Q: The target is a HicB family antitoxin from an Actinomycetes toxin-antitoxin system: MSKAVGTPRLADRFSYSVSYSTDDGSFVATVAEFPSLSWIAEERRAAEDGLVAVVEEVLLDMEHSGESVPQPFGERVFSGKFNLRLPTSLHRELALRAEREHQSLNTVVVSLLSRRT

The starting antibody Fv, numbered sequentially along each chain, is: VH: DVQLQESGPSLVKPSQTLSLTCSVTGDSMTSLFSSWIRKFPGNRLEYMGYVLSNGSTFYNPSLKSRISITRDTSKNQYYLDLNSVTTEDTATYYCANGLLAYWGQGTLVTVSA VL: DIVLTQSPATLSVTPGNSVSLSCRASQSVGDNLHWYQQKSHESPRLLIKYVSTRVSGIPSRFRGRGRGTRFRLSINSVETEDFGMYFCQQDISALTTFGGGTKLEIK

Predicted complex (target, then binder):
């Protein structure tokens, strides 16, 4: 059974990330929709759980003050199209690569980006 | 608006337990974090800890074993108990909510014989 | 513990002039850095949350900036009502800490 009836709490639907910081000797949790928020802890789960609790509190404050909450990234619609501006030298390099590989500039860019995801 | 008010004794003898109550009123939502902070003579602020709405707590390690923070959701109150006080616990005690956005007026507690 | 060091300890200023208060953290706190004002016989008042966001009702002459370990609070054209204590506070983890404060006083 994958998805139950009803949706998770809003605080659970945001884009959380947890990484280890060697400088701090701890796990650092961040959330893409609230770039000013972070939370650190000695354990990965504690870092994420602490940040979720902070987000819950921030959402309560935003509701009280009448502020608009951000839409979770996972719920946004993306067309796949956007305008990209590049340094002229990078543009030239990509164009030369596209010519050598017999591919469109768009295909070369997508291929390179996909290797990093 | 969220309004917080501390209440409790203003004088406590050494070795006794300091017990304070924070009463939360107003039109605001119930806060997830319920905190206690104290300010010593000389303007030093010390975070004492919090209790979450689910009952989970965090306590400043410097107060370890002496501190308890609890809540009563039916009364919109939360509490501080600090055991075995000394004159070094003399401070103005504040309760605060909303990730320290809302503070009570503070209550001075003097510890002396 | 994350130590917040505020400087100067006292800042004397003539009303109408501008000042800048410093807060330095012993380790990175990201953007989890906030500023409070406390006047005599009052509780702390949150001025700036998350480095640079003024709380509703706070005059635009208060501005915060910084990142990571170094932060500043600026007050442009100080008014007589601005005198008092200023504290920075971090909450990147469960143990919140405060700076030692800067007293802003009339010159």
């Amino acid at each position: 059974m994958s998805k139950a009836v009803g949706t998770p709490r809003l605080a659970d639907r945001f884009s959380y990330s947890v990484s280890y910081s060697t400088d701090d000797g701890s796990f650092v949790a961040t959330v893409a929709e609230f770039p000013s928020l972070s939370w650190i802890a000695e354990e990965r789960r504690a870092a994420e759980d602490g940040l979720v609790a902070v987000v819950e509190e921030v959402l309560l404050d935003m509701e009280h003050s009448g502020e608009s909450v951000p839409q979770p990234f996972g719920e946004r619609v993306f067309s796949g199209k956007f305008n990209l501006r590049l340094p002229t030298s990078l543009h030239r390099e990509l164009a030369l690569r596209a010519e050598r590989e017999h591919q469109s500039l768009n295909t070369v860019v997508v291929s390179l980006l996909s290797r990093r995801t | 608006d969220v309004q917080l008010q501390e209440s409790g004794p203003s004088l406590v003898k050494p070795s006794q337990t300091l017990s304070l109550t924070c009463s939360v009123t107003g039109d605001s939502m119930t806060s997830l974090f319920s905190s206690w902070i104290r300010k010593f003579p000389g303007n030093r602020l010390e975070y004492m800890g919090y209790v979450l709405s689910n009952g989970s707590t965090f306590y400043n390690p410097s107060l370890k074993s002496r501190i308890s923070i609890t809540r009563d959701t039916s009364k919109n109150q939360y509490y501080l108990d600090l055991n075995s006080v000394t004159t070094e616990d003399t401070a103005t005690y504040y309760c605060a909510n909303g990730l320290l956005a809302y503070w009570g007026q503070g209550t001075l507690v003097t510890v002396s014989a | 513990d994350i130590v917040l060091t505020q400087s100067p300890a006292t800042l004397s200023v003539t009303p109408g002039n501008s000042v800048s208060l410093s807060c330095r953290a012993s380790q990175s706190v990201g953007d989890n850095l906030h500023w409070y004002q406390q006047k005599s016989h009052e509780s702390p008042r949150l001025l700036i949350k998350y480095v640079s966001t003024r709380v509703s009702g706070i005059p635009s002459r208060f501005r915060g900036r910084g990142r990571g370990t170094r932060f500043r609070l600026s007050i442009n054209s100080v008014e007589t009502e601005d005198f008092g204590m200023y504290f920075c506070q971090q909450d990147i983890s469960a143990l919140t800490t405060f700076g030692g404060g800067t007293k802003l006083e009339i010159k």

A: Every structure and binding outcome here is computed rather than measured.

Q: What does arginine in place of VH Ser31, in CDR-H1, do?

A: It is predicted to strengthen binding, and this becomes the working design. Serine hydrogen-bonds to the target's helical Glu57. Arginine lies against that glutamate and forms a salt bridge, so complementary charge probably explains the gain.

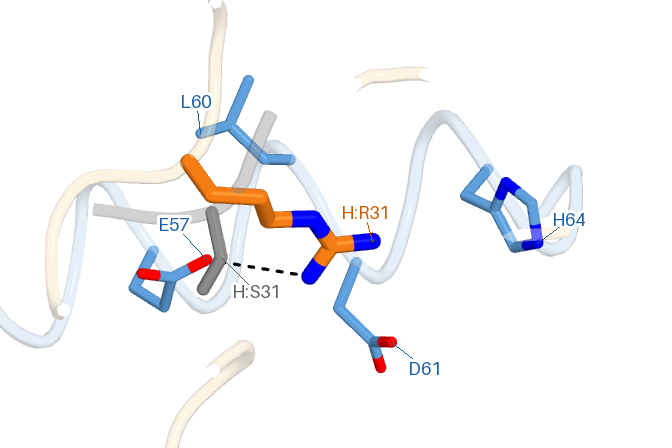
Arginine (orange) in place of VH Ser31 (gray), with target residues Glu57, Leu60, Asp61 and His64 (blue). Throughout, dashed lines are the polar contacts of just the one model drawn; a bond that most other predictions lack is treated as absent in the text.

Q: And phenylalanine in place of VL Ser93, in CDR-L3?

A: The design ranks far lower, so the edit is dropped. Serine rests against the target's strand residue Ile40. With phenylalanine the complex cannot be placed reliably, leaving no contacts to explain why.

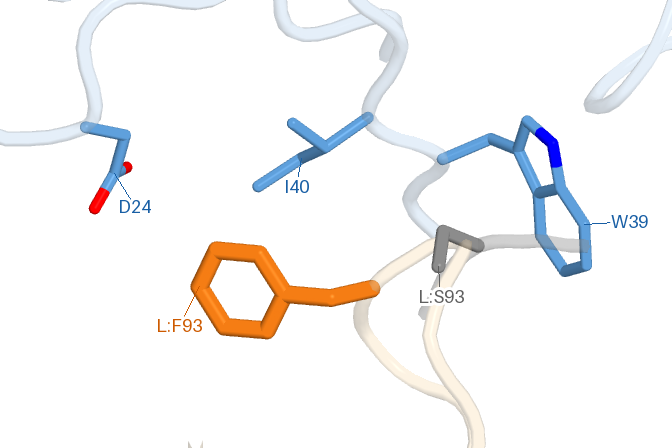
Phenylalanine in place of VL Ser93, with target Asp24, Trp39 and Ile40.

Q: What about lysine in place of VH Gly98, in CDR-H3?

A: It is predicted to weaken binding greatly, and glycine stays. Lysine presses against the target's Glu57, which glycine only grazes. Despite gains elsewhere, VH Arg31 loses its salt bridge and VH Leu32 leaves the target's Ala53 and Glu56. A side chain here may disturb how CDR-H1 sits.

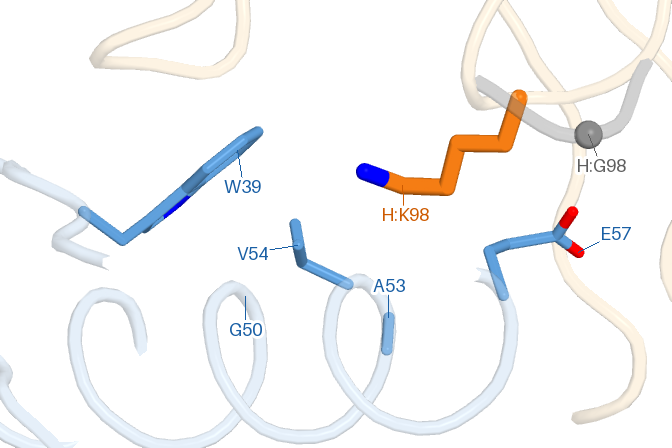
Lysine in place of VH Gly98, the old binder overlaid on the new pose, with target Ala53, Val54 and Glu57.

Q: The next trial combines leucine in place of VH Thr30, tryptophan in place of VH Tyr50, methionine in place of VL Tyr50 and valine in place of VL Asp91. How does it fare?

A: It ranks lower and is set aside. VH positions 30 and 50 lose faint contacts with the target's Leu60 and Trp39 respectively. Methionine keeps tyrosine's contacts with the target's Ser36 and Leu37, and valine, like aspartate, only brushes Trp39. VL Ala94 also loses Trp39, but no single edit can be blamed.

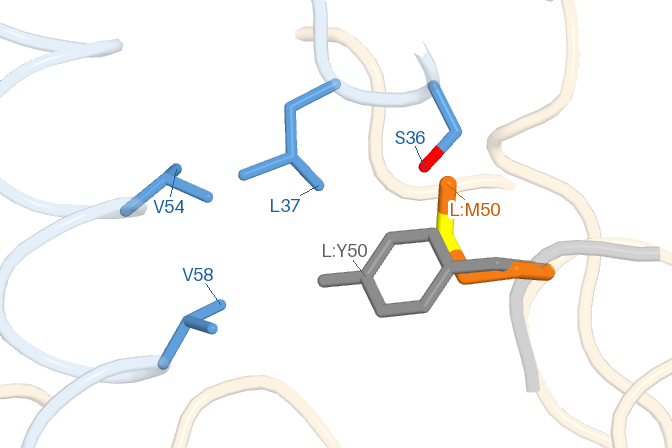
Methionine in place of VL Tyr50, with target Ser36, Leu37, Val54 and Val58.

Q: Does tyrosine in place of VH Phe58, in CDR-H2, matter?

A: Predicted binding is essentially unchanged, and phenylalanine stays. Neither ring makes lasting contact with the target in this design.

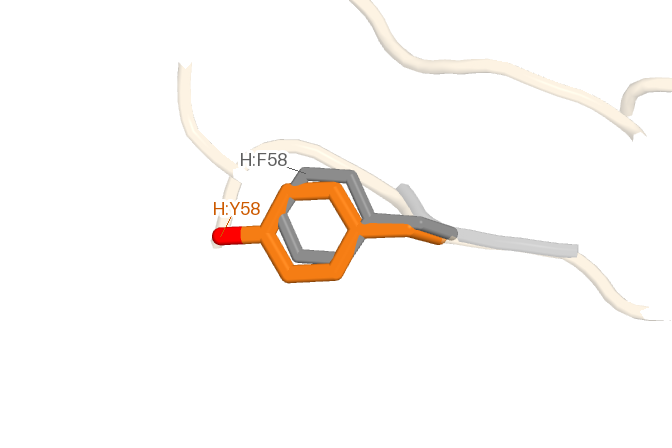
Tyrosine in place of VH Phe58, with no target residue near enough to draw.

Q: What happens with proline in place of VH Leu32, tyrosine in place of VH Phe58, serine in place of VL Asp91 and phenylalanine in place of VL Ser93?

A: Together they rank higher and give the new working design. Proline gives up leucine's backbone hydrogen bond to the target's Glu57 but nestles against Ala53, Glu56 and Glu57. Tyrosine now hydrogen-bonds to the target's Glu42, phenylalanine meets Asp24 and Ile40, and serine skims Ser38 and Trp39.

VH Phe33 and VH Tyr50 also engage the target's Trp39, while some VL contacts with its Ser36 and Ser38 disappear. The tyrosine edit alone was neutral and the phenylalanine edit alone ranked far lower, so context evidently matters.

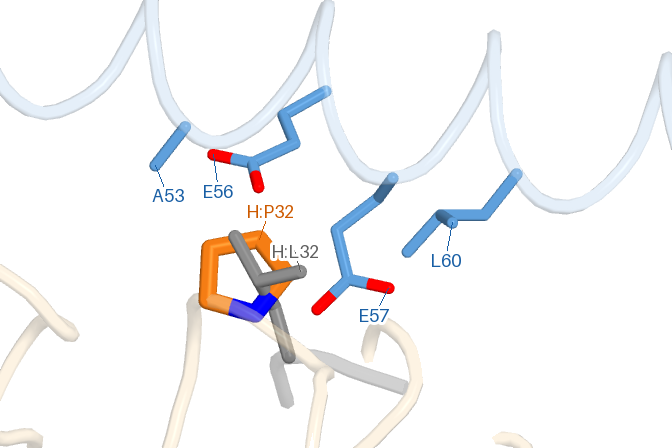
Proline in place of VH Leu32, with target Ala53, Glu56, Glu57 and Leu60.

Q: How about glycine in place of VH Pro32?

A: That is predicted to weaken binding, so proline remains. Glycine makes a backbone hydrogen bond to the target's Glu56 but loses the ring's fit against the helix. VH Arg31 also loses the salt bridge it had acquired with the target's Asp61. Proline's rigidity may help position its neighbours.

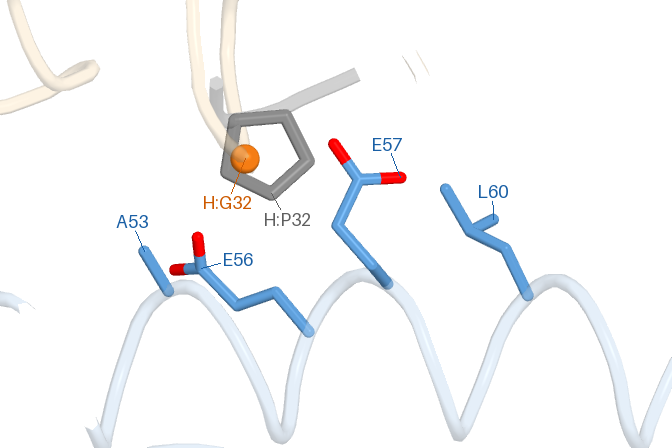
Glycine in place of VH Pro32, with target Ala53, Glu56 and Glu57.

Q: What comes of glycine in place of VH Arg31, tyrosine in place of VH Phe33, tryptophan in place of VH Tyr58 and tyrosine in place of VL Ala94?

A: The combination ranks far lower and is discarded. The original residues engage the target's helix, Trp39, Ile40 and Glu42. The variant has no dependable modelled pose, so the cause cannot be traced.

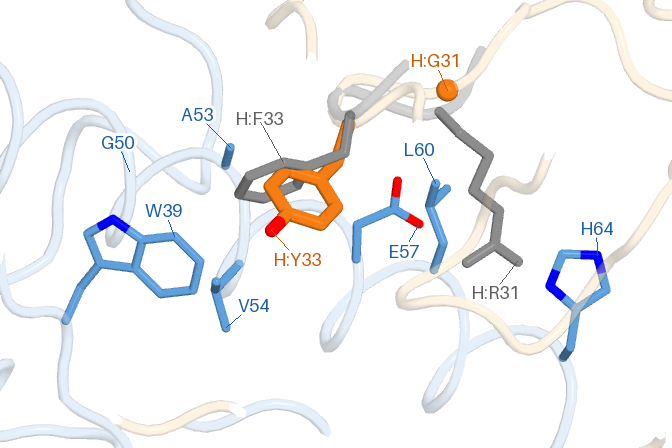
Tyrosine in place of VH Phe33 and glycine in place of VH Arg31, with target Trp39, Ala53 and Glu57.

Q: And threonine in place of VH Asp27, in CDR-H1?

A: The ranking holds about level, and aspartate is retained. Its hydrogen bond to the target's His64 vanishes with threonine, suggesting that this bond contributes little.

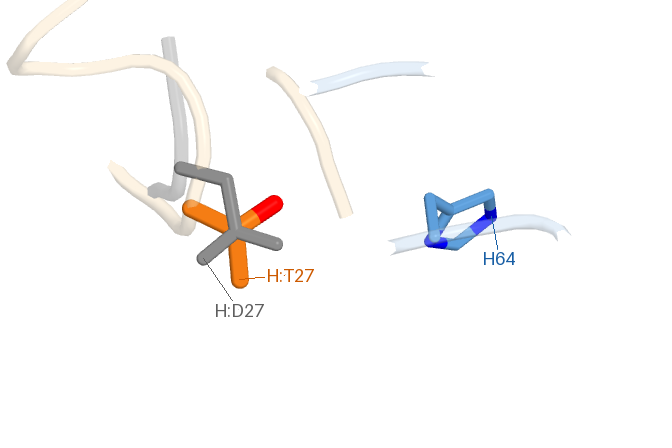
Threonine in place of VH Asp27, with target His64.

Q: What does leucine in place of VL Thr96, in CDR-L3, do?

A: The edit is predicted to strengthen binding and joins the working design. Threonine has no persistent target contact, whereas leucine reaches the target's Trp39. VH Leu99 also shifts from the target's Val54 and Glu57 to that tryptophan. Enclosing its broad ring with nonpolar side chains plausibly supplies the gain.

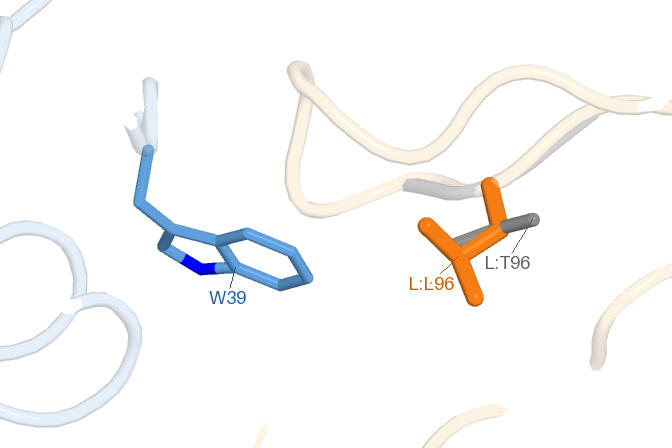
Leucine in place of VL Thr96, with target Trp39.

Q: Next is histidine in place of VL Ile92. What follows?

A: It ranks about the same, so isoleucine stays. Histidine trades close contact with the target's Ser38 for a hydrogen bond. Both residues touch the target's Ile40 and bond to it backbone to backbone, which may matter more than the side chain.

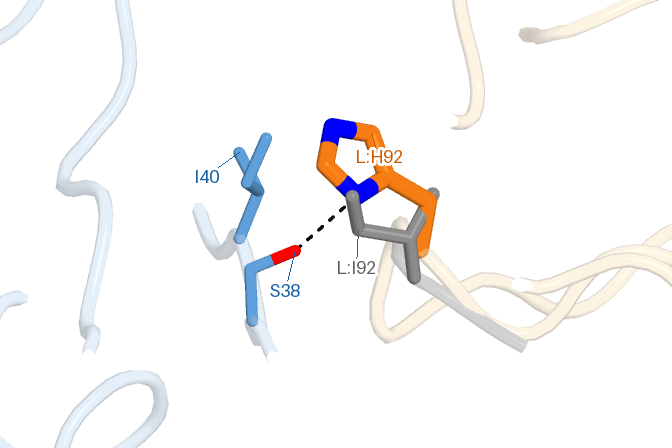
Histidine in place of VL Ile92, with target Ser38 and Ile40.

Q: What of lysine in place of VH Arg31, leucine in place of VH Tyr50, serine in place of VH Gly98 and glutamate in place of VL Ala94?

A: This set is predicted to weaken binding sharply and is rejected. Lysine, although positive, loses arginine's salt bridges to the target's Glu57 and Asp61. Leucine loses tyrosine's hydrogen bond and contact with the target's Trp39. New hydrogen bonds, from serine to the target's Glu57 and from glutamate to its Glu42 backbone, apparently cannot compensate.

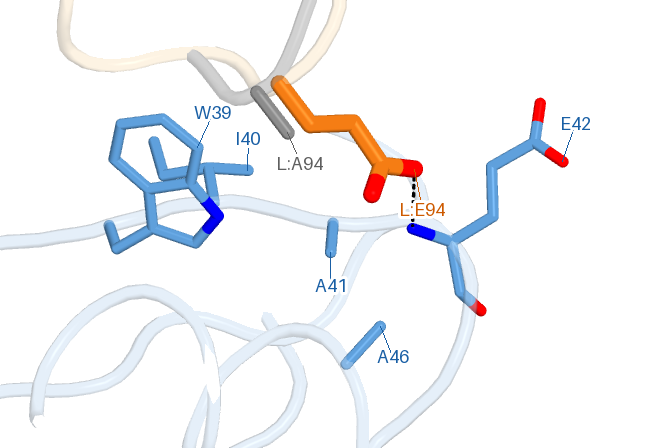
Glutamate in place of VL Ala94, with target Trp39, Ile40, Ala41 and Glu42.

Q: And aspartate in place of VH Arg31, glycine in place of VH Pro32, alanine in place of VL Ile92 and tryptophan in place of VL Ala94?

A: The result ranks far lower, and none is kept. Aspartate swaps arginine's salt bridges for one with the target's Arg9, but sits near its like-charged Glu56. Glycine hardly reaches the helix, and alanine retains only the backbone bond to the target's Ile40. Tryptophan adds contacts with the target's Ala41 and Glu42, but the losses probably outweigh them.

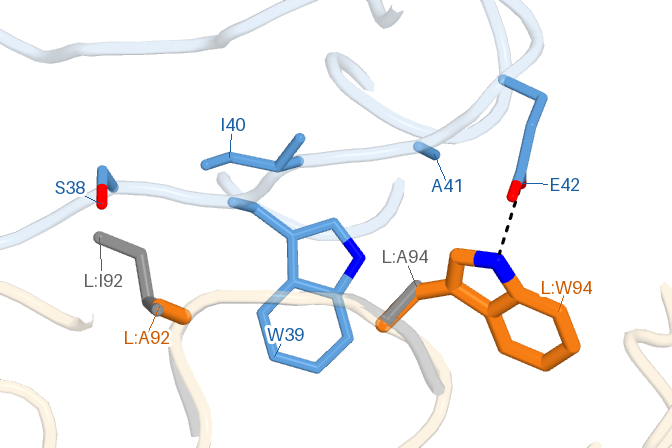
Tryptophan in place of VL Ala94 and alanine in place of VL Ile92, with target Ser38 through Glu42.

Q: How does arginine in place of VH Tyr50, in CDR-H2, fare?

A: It ranks lower, so tyrosine stays. Arginine still lies against the target's Trp39 but loses the hydrogen bond, while VH Leu52 and VH Ser56 lose the target's Asp49. Tyrosine seems to combine a suitable shape with a well-placed hydroxyl.

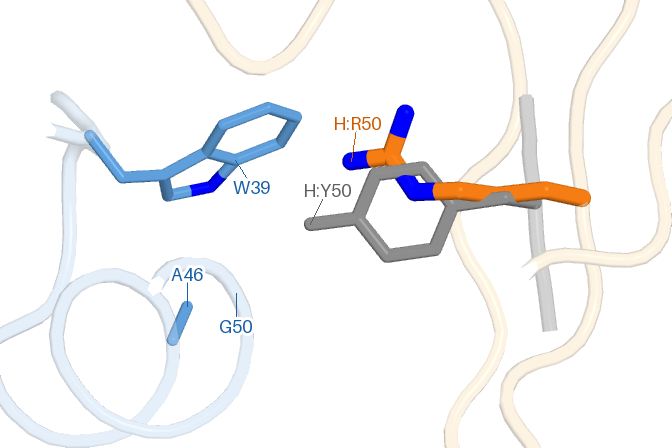
Arginine in place of VH Tyr50, with target Trp39, Ala46 and Gly50.

Q: What about asparagine in place of VH Ser53, histidine in place of VH Tyr58, tyrosine in place of VL Asp31 and glutamine in place of VL Asn32?

A: Predicted binding hardly changes, and the working design stands. VH position 53 and VL position 31 remain marginal, near the target's Glu56 and Ser36 respectively. Histidine loses the bond to the target's Glu42, and VH Tyr50 loses its bond to Trp39. Glutamine bonds to the target's backbone at Ser38 instead of Ser36 and adds contact with Leu37. Gains and losses may cancel.

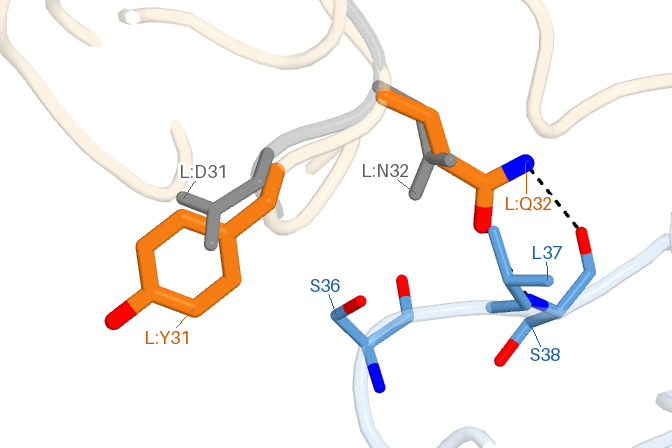
Glutamine in place of VL Asn32 and tyrosine in place of VL Asp31, with target Ser36, Leu37 and Ser38.

Q: What results from leucine in place of VH Pro32, leucine in place of VH Phe33, isoleucine in place of VH Tyr50 and valine in place of VL Ile92?

A: A large drop in ranking rules the set out. VH Leu32 bonds to the target's Glu57 and touches Leu60, but loses proline's fit. VH Leu33 gives up the target's Trp39, Gly50 and Val54, and VH Ile50 also loses Trp39. Valine preserves isoleucine's contacts. Removing the aromatic rings is a plausible cause, though it is not isolated.

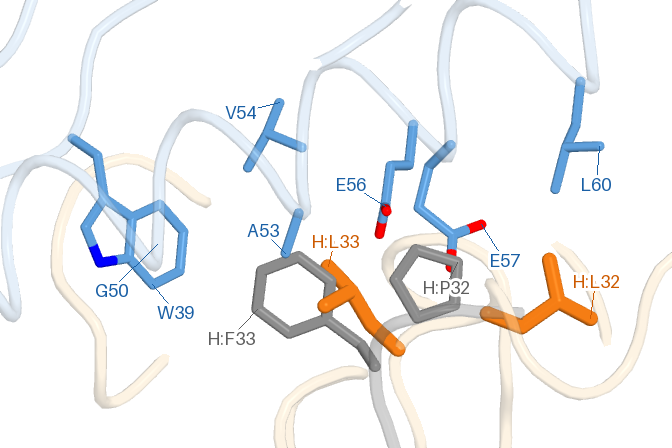
Leucine in place of both VH Phe33 and VH Pro32, with target Trp39, Ala53, Val54 and Glu57.

Q: And serine in place of VH Arg31, isoleucine in place of VH Phe33, arginine in place of VH Gly98 and serine in place of VL Phe93?

A: These edits are predicted to weaken binding and are not adopted. VH Arg98 takes over the salt bridges to the target's Glu57 and Asp61 that VH Ser31 cannot make. However, isoleucine misses the target's Trp39 and Gly50, VH Leu99 also loses Trp39, and VL Ser93 only grazes Ile40. Relocating the charge apparently does not make up for looser packing.

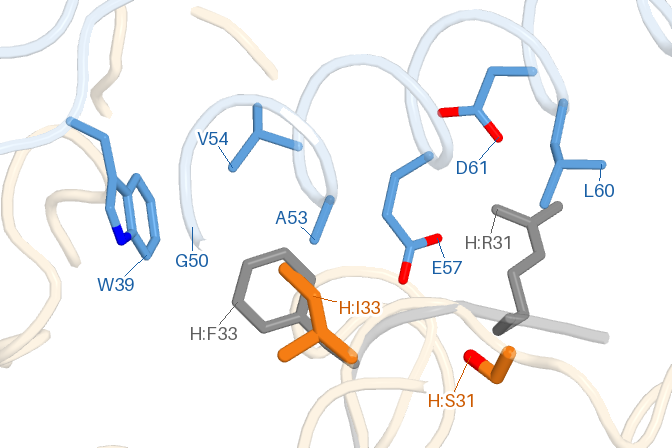
Isoleucine in place of VH Phe33 and serine in place of VH Arg31, with target Trp39, Glu57 and Asp61.

Q: Which design is best overall?

A: It is the one completed by leucine in place of VL Thr96, which ranks far higher than the start and has a confidently predicted interface. It also carries VH Arg31, Pro32 and Tyr58, and VL Ser91 and Phe93: VH: DVQLQESGPSLVKPSQTLSLTCSVTGDSMTRPFSSWIRKFPGNRLEYMGYVLSNGSTYYNPSLKSRISITRDTSKNQYYLDLNSVTTEDTATYYCANGLLAYWGQGTLVTVSA VL: DIVLTQSPATLSVTPGNSVSLSCRASQSVGDNLHWYQQKSHESPRLLIKYVSTRVSGIPSRFRGRGRGTRFRLSINSVETEDFGMYFCQQSIFALLTFGGGTKLEIK

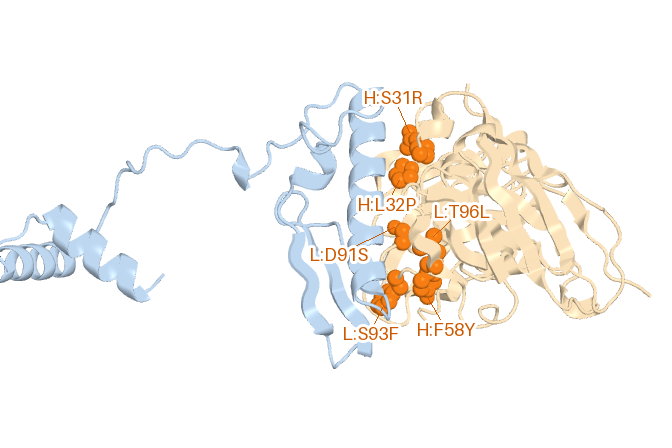
The final complex, with the target pale blue, the binder pale orange and changed side chains as orange spheres.

Q: What does this target want from a binder?

A: The predictions favor arginine at VH 31 for the target's acidic Glu57 and Asp61, proline at VH 32 against the helix, and phenylalanine at VH 33 spanning the helix and Trp39. They favor surrounding that tryptophan with VH Tyr50, VH Leu99 and VL Leu96. VL positions 92 and 94 bond through their backbones to the target's Ile40, with isoleucine or histidine acceptable at 92.

They disfavor lysine at VH 98, glycine at VH 32 and arginine at VH 50. Combinations that remove VH Arg31 or VH Phe33, or enlarge VL Ala94, also rank lower, though individual blame is uncertain. VL Phe93 is favored only in combination, so edits are best judged alongside their neighbours.